The target is a phosphoribulokinase/uridine kinase domain-containing protein from Actinomycetota: MSVGDDMVRDVLSRAPGHPLRVAVDGVTASGKSTCARWLVDAVAAHGRPSIHVTMDGFHHRRAHRYRQGRASALGYYQDAYDFDALRAYVLIPLGPNGSREIRRRVIDLATDEPVDDPLESVPADAIVVVDGTFLHRTPLPDYWDYTVFVDTPMDVARARGIARDADALGGDEAAGTAFDQRYHAACRIYLDEVDPRLRATRVLPGIDSLLSME

The starting design is a 91-residue minibinder: VRLFNRNPARAGRSGPLSHDAIDIFQYRAEELFAEHPDLGDPDSEAGRAFRAQMSPAEQAVYDFVATGEFDPDSPESRRRLVELLEEVRRQ

On one side of the site, the target presents Arg62, Arg65 and Arg70 around Tyr66, near a loop running from Leu109 to Glu113. On the other, its acidic Asp165, Asp167 and Asp172 mix with alanines and Leu169. The binder meets this surface with its opening loop and its first and fourth helices. All structures and binding changes here are computed predictions, not laboratory observations.

## Design 1: S18F

Binder Ser18, just before the first helix, hydrogen-bonds to target Asp165. What happens with S18F?

Prediction: The score is about level, so the starting sequence remains the working design. The ring rests against target Asp165, Leu169 and Tyr183, and this packing may offset the lost hydrogen bonds.

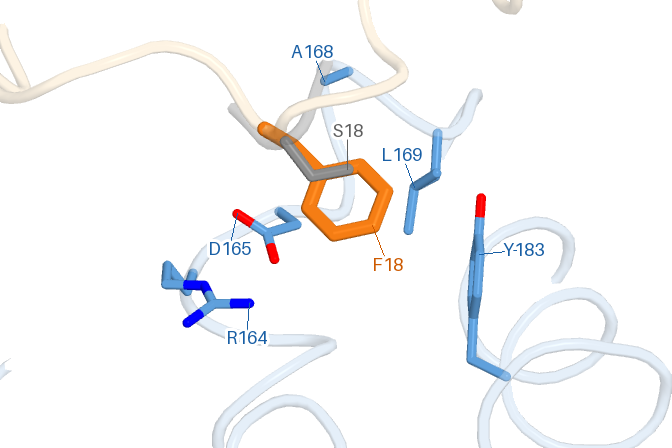
S18F, with the old side chain in gray, the new one in orange, and target residues including Asp165, Leu169 and Tyr183 in blue. Throughout, dashed lines are the polar contacts of just the one model drawn; the text counts only contacts that most of the models share.

## Design 2: N7D

In the binder's opening loop, Asn7 hydrogen-bonds to target Asp172. How does N7D fare?

Prediction: It underperforms in silico, and no reliable pose emerges. A plausible cause is repulsion between the new carboxylate and the target's aspartates.

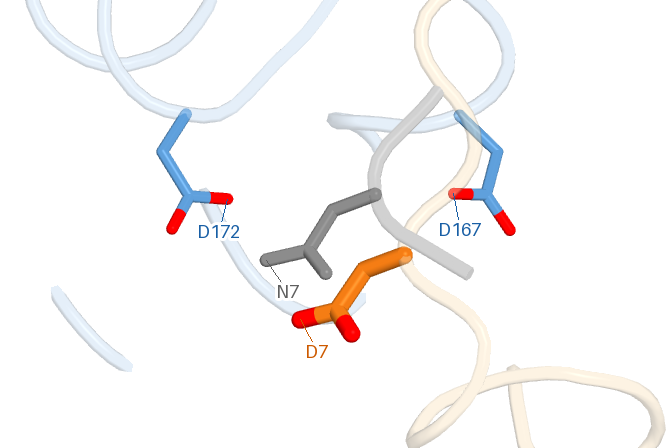
N7D with target Asp167 and Asp172.

## Design 3: A21Q

Ala21, on the binder's first helix, nestles against target Asp165 and Leu169. What does A21Q do?

Prediction: This design is far inferior by the score. The binder cannot be placed with confidence, but glutamine may be too large for a space that suits a methyl group.

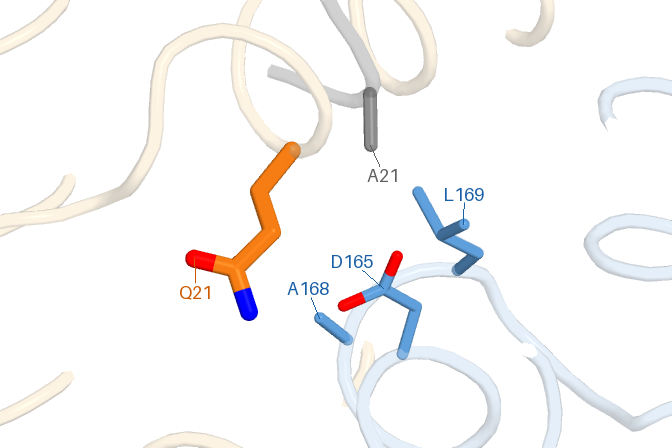
A21Q with target Asp165, Ala168 and Leu169.

## Design 4: H19G and D20L

On the same helix, binder His19 lies against target Leu109 and Ala110. Its neighbor Asp20 hydrogen-bonds to target Tyr66 and Tyr183 and forms a salt bridge with Arg182. What follows from H19G with D20L?

Prediction: The pair outperforms the start in silico, and both mutations enter the working design. Binder Gly19 only grazes the target, while Leu20 packs against target Tyr183. The pose shifts, giving binder Glu30 a salt bridge to target Arg70 and the backbone of binder Pro72 a hydrogen bond to target Arg62. Leucine may be easier to bury than aspartate, and glycine may leave room to settle, but their effects cannot be separated.

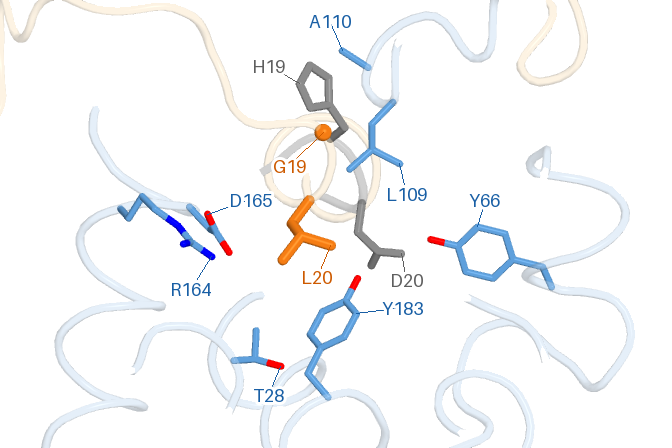
H19G and D20L with target residues including Leu109, Ala110 and Tyr183.

## Design 5: D73Y

Binder Asp73, in a loop, forms a salt bridge with target Arg62. How does D73Y compare?

Prediction: It underperforms badly in silico. The tyrosine leans on target Ala63, and both the salt bridge and the hydrogen bond from binder Pro72 disappear. Ring packing seems a poor substitute for charge pairing at this basic patch.

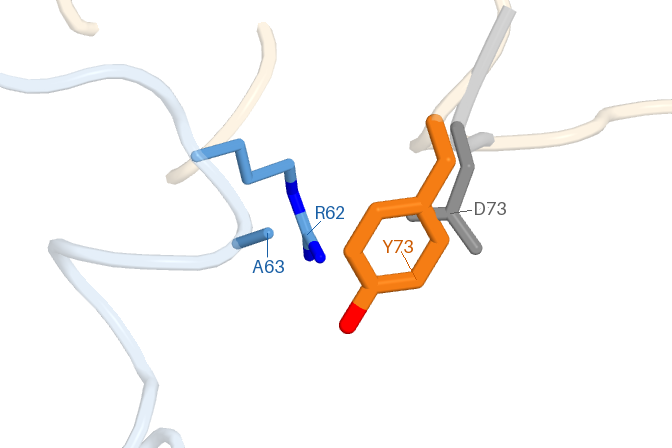
D73Y with target Arg62 and Ala63.

## Design 6: R78S

Arg78, on the binder's fourth helix, hydrogen-bonds to the backbone of target Ala110 and touches Thr111, but also lies against the target's like-charged Arg62. What is the effect of R78S?

Prediction: By the score it is far inferior, with no dependable pose. Serine is probably too short to reach the target loop, and those contacts may outweigh any repulsion.

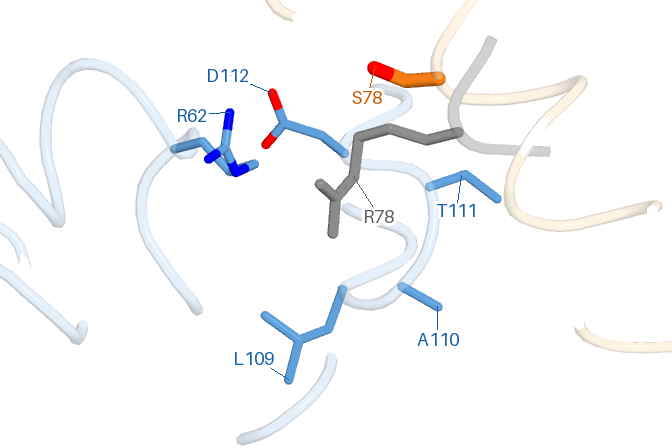
R78S laid onto the earlier pose, with target residues including Arg62, Ala110 and Thr111.

## Design 7: F4L

Phe4, in the binder's opening loop, only brushes target Leu169. What comes of F4L?

Prediction: The mutant underperforms in silico. Leucine finds no lasting contact, the pose shifts, and binder Arg10 leaves target Ala163. The ring may help position the loop, though its faint contact does not explain the loss.

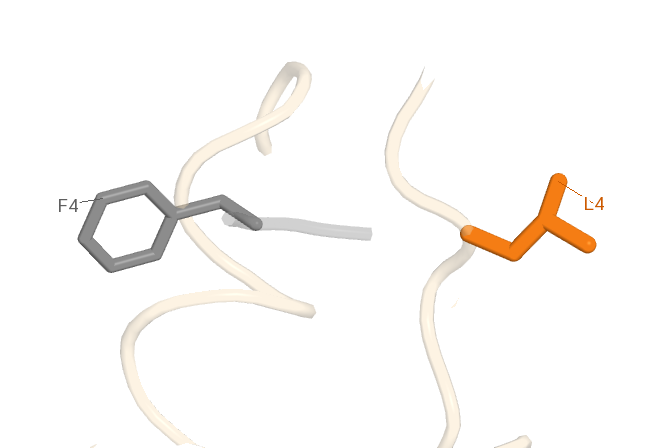
F4L with the old binder laid onto the new pose and no target residue close enough to draw.

## Design 8: N5D

Next along that loop, binder Asn5 skims target Leu169, Gly170 and Gly171. Where does N5D lead?

Prediction: It is superior by the score and joins the working design. The aspartate still only skims target Leu169 and Gly170, so the contacts leave this gain unexplained.

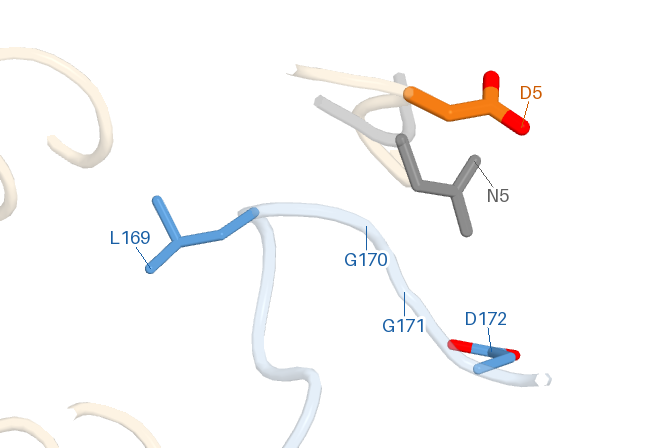
N5D with target Leu169, Gly170, Gly171 and Asp172.

## Design 9: Q26D and E76A

Gln26, on the binder's first helix, hydrogen-bonds to target Arg62, while Glu76, on the binder's fourth, has no stable target contact. What do Q26D and E76A do together?

Prediction: They underperform heavily in silico. The binder takes a different pose, with its Asp26 on target Ala174 and its Ala76 on target Ala110. Losing the hydrogen bond may unseat it, though this pair alone cannot assign blame.

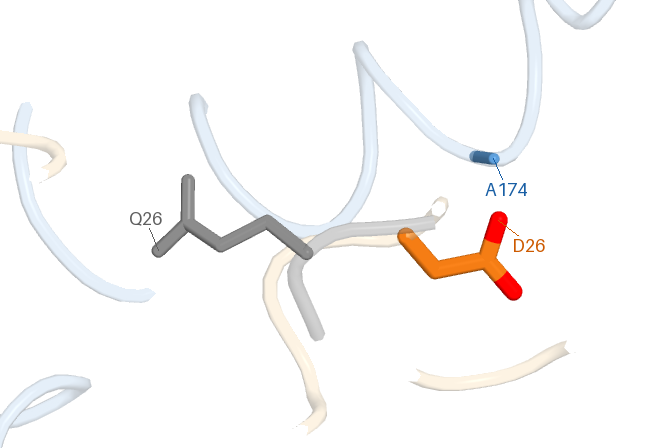
Q26D with target Ala174, the old binder laid onto the new pose.

## Design 10: R13Q and R78L

Binder Arg13, in the opening loop, forms a salt bridge with target Asp167, and binder Arg78 contacts target Arg62, Ala110 and Thr111. What about R13Q with R78L?

Prediction: The result is greatly inferior by the score. The glutamine merely brushes target Ala163, and the leucine still touches target Thr111 but cannot hydrogen-bond to Ala110. That fits R78S, although either mutation could contribute.

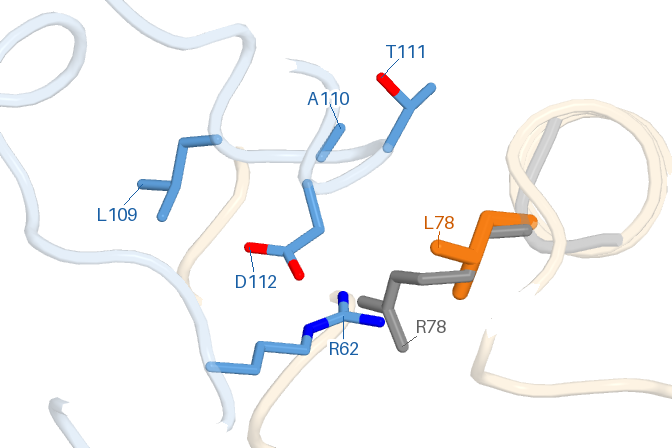
R78L with target residues including Arg62, Ala110 and Thr111.

## Design 11: R13E and V82A

Binder Arg13 pairs with target Asp167, while Val82, on the binder's fourth helix, hardly reaches target Ala110. How do R13E and V82A fare?

Prediction: In silico, they underperform by a wide margin. The glutamate sits near target Asp167, and the alanine makes no consistent contact. Repulsion between the acids is a likely factor, though V82A is not tested alone.

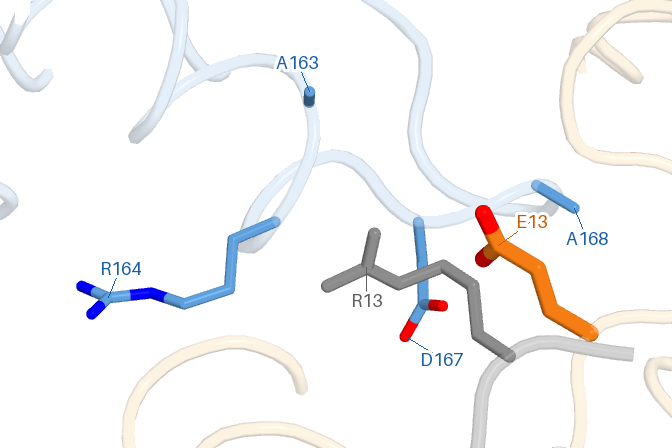
R13E with target Ala163, Arg164, Asp167 and Ala168.

## Design 12: I24E

Ile24, on the binder's first helix, packs against target Asp165, Ala174 and Ala175. What does I24E bring?

Prediction: It is inferior by the score. In a shifted pose, the glutamate touches target Leu169 and hydrogen-bonds to Tyr183, while binder Arg10 loses its hold on target Asp167 and Ala168. A patch of alanines beside an aspartate probably suits a hydrophobic residue better than an acid.

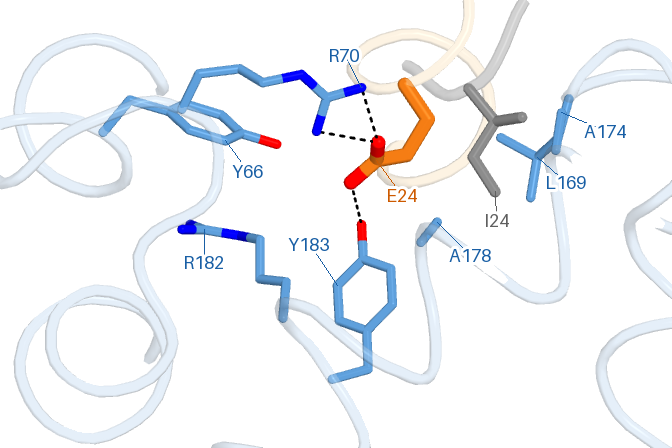
I24E with target residues including Leu169, Ala174 and Tyr183.

## Design 13: Q26D

Binder Gln26 hydrogen-bonds to target Arg62. What does Q26D do by itself?

Prediction: It underperforms severely in silico and yields no trustworthy pose, so E76A is not needed for a large loss. Although aspartate could attract arginine, it may lack glutamine's reach or sit badly among the binder's nearby acids.

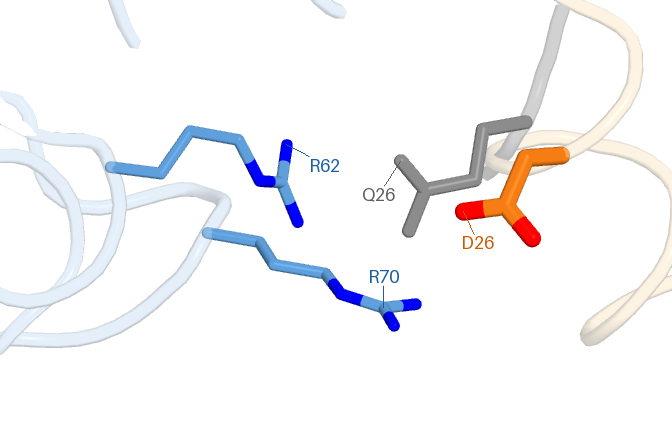
Q26D laid onto the earlier pose, with target Arg62 and Arg70.

## Design 14: Y27F

Tyr27, on the binder's first helix, lies against target Tyr66 and Arg70 and hydrogen-bonds to Arg62. What happens when Y27F removes its hydroxyl?

Prediction: This mutation outperforms the working design in silico and is carried forward. The ring keeps its packing without the hydrogen bond, and binder Arg78 stops pressing on target Arg62. Perhaps the hydroxyl costs more to pull out of water than its bond repays.

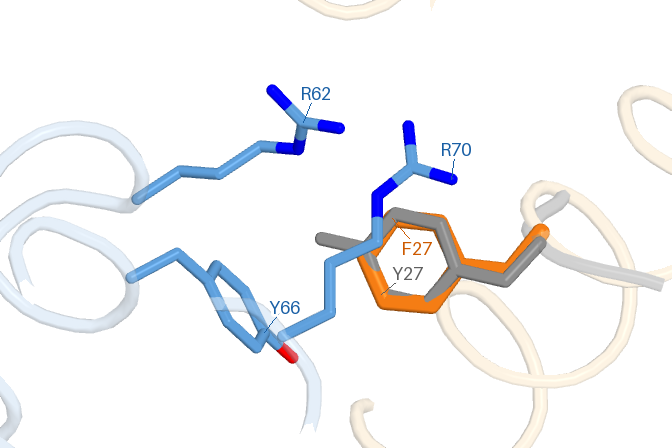
Y27F with target Arg62, Tyr66 and Arg70.

## Design 15: S18W

Binder Ser18 now touches target Arg164 and hydrogen-bonds to Asp165. How does S18W turn out?

Prediction: The score rates it far inferior. The binder adopts another pose, where the tryptophan only grazes target Ala168. Phenylalanine is tolerated in the starting design, so the trouble may be the larger ring, or less room in the working design's pose.

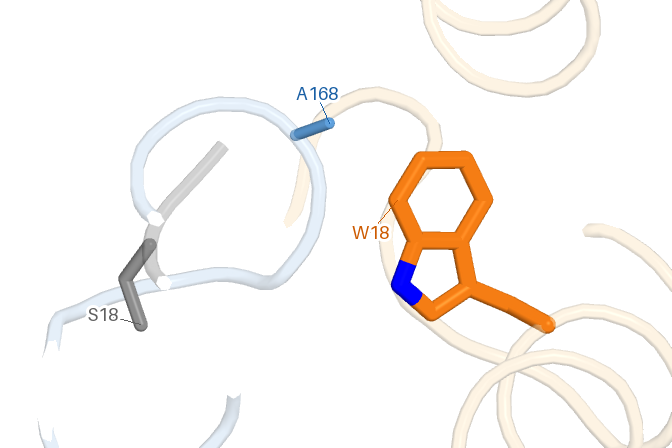
S18W with target Ala168, the old binder laid onto the new pose.

## Design 16: D5V and S18N

Binder Asp5 lightly touches target Leu169 and Gly170, and binder Ser18 bonds to target Asp165. What is the result of D5V with S18N?

Prediction: Together they underperform sharply in silico. The pose shifts, with the valine against target Asp167 and Gly170 and the asparagine just reaching target Asp56. Binder Arg10 loses its salt bridge to target Asp172. Disrupted polar contacts may be responsible, through either mutation or both.

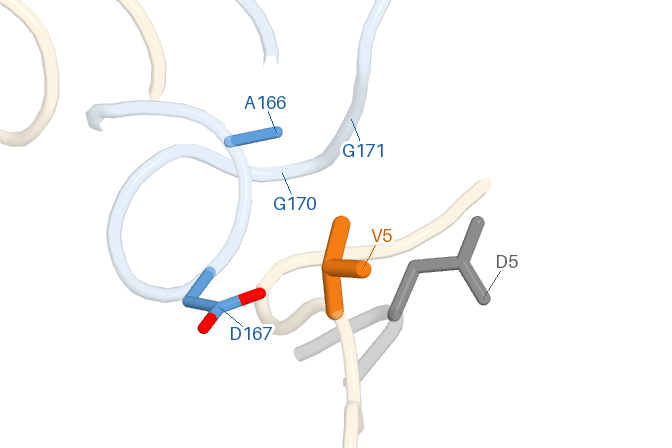
D5V with target Ala166, Asp167, Gly170 and Gly171.

## Design 17: R10N and F27Y

In the opening loop, binder Arg10 forms a salt bridge with target Asp172 and hydrogen-bonds to the backbone of Asp167. Binder Phe27 rests on target Tyr66 and Arg70. What do R10N and F27Y change?

Prediction: The pair is far inferior by the score. The asparagine bonds to the backbone of target Ala163 but cannot replace the salt bridge, and binder Arg89 loses its own bridge to target Asp167. The tyrosine keeps the ring's packing. Lost charge pairing probably hurts, but this design also undoes an earlier gain.

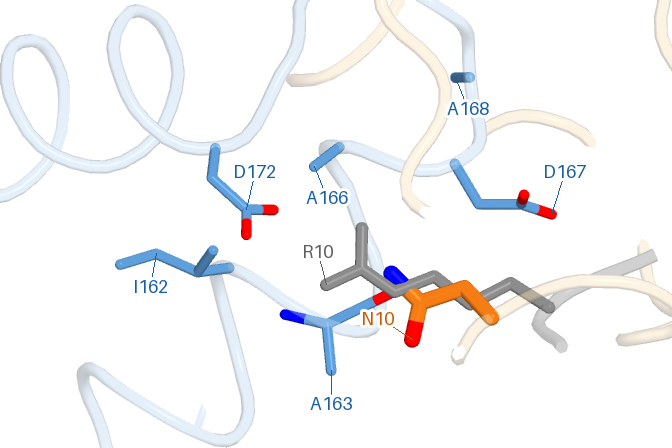
R10N with target residues including Ala163, Asp167 and Asp172.

## Design 18: R13K

Binder Arg13 holds its salt bridge to target Asp167. How does R13K compare?

Prediction: The two are roughly tied in silico, and the working design keeps arginine. Lysine only brushes target Ala163, Arg164 and Asp167, suggesting that a nearby positive charge may serve as well as that particular bridge.

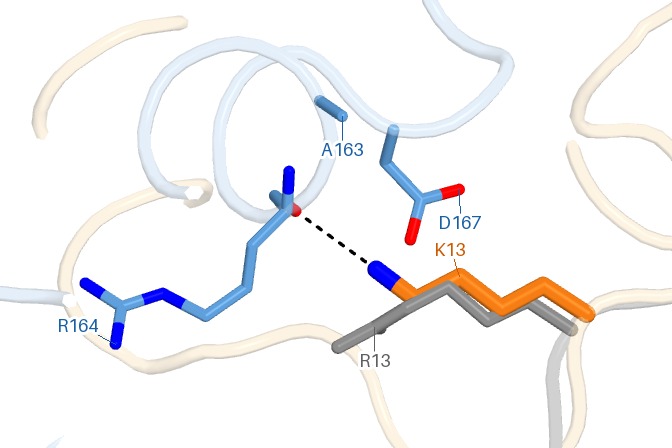
R13K with target Ala163, Arg164 and Asp167.

## What this target wants

The best overall is design 14, which carries N5D, H19G, D20L and Y27F: VRLFDRNPARAGRSGPLSGLAIDIFQFRAEELFAEHPDLGDPDSEAGRAFRAQMSPAEQAVYDFVATGEFDPDSPESRRRLVELLEEVRRQ

It far outperforms the start in silico, and its interface is predicted with confidence.

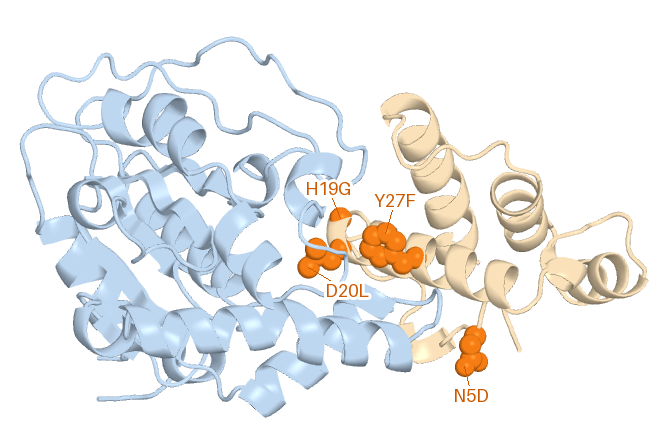
The final complex, with the target pale blue, the binder pale orange, and side chains that differ from the start as orange spheres.

The predictions favor a first helix with a hydrophobic face: binder Leu20 against target Tyr183, Ile24 against the target's Ala174, Ala175 and Ala178, and Phe27 against its Tyr66 and Arg70. They also favor a small residue at binder position 21. The evidence for binder Leu20 is shared with Gly19.

Around that face, they favor complementary polar groups. On the target's acidic side, binder Arg10 pairs with target Asp172, binder Arg13 and Arg89 pair with target Asp167, and binder Ser18 bonds to target Asp165. Lysine also serves at position 13. On the basic side, binder Asp23 and Glu30 meet target Arg65 and Arg70, while binder Gln26 and Asp73 hold target Arg62. Binder Arg78 reaches the backbone of target Ala110. The binder's Phe4 and Asp5 are preferred too, for less clear reasons.

The predictions disfavor acids at binder positions 7, 24 and 26, and probably 13, along with tryptophan at 18, tyrosine at 73 and a short side chain at 78.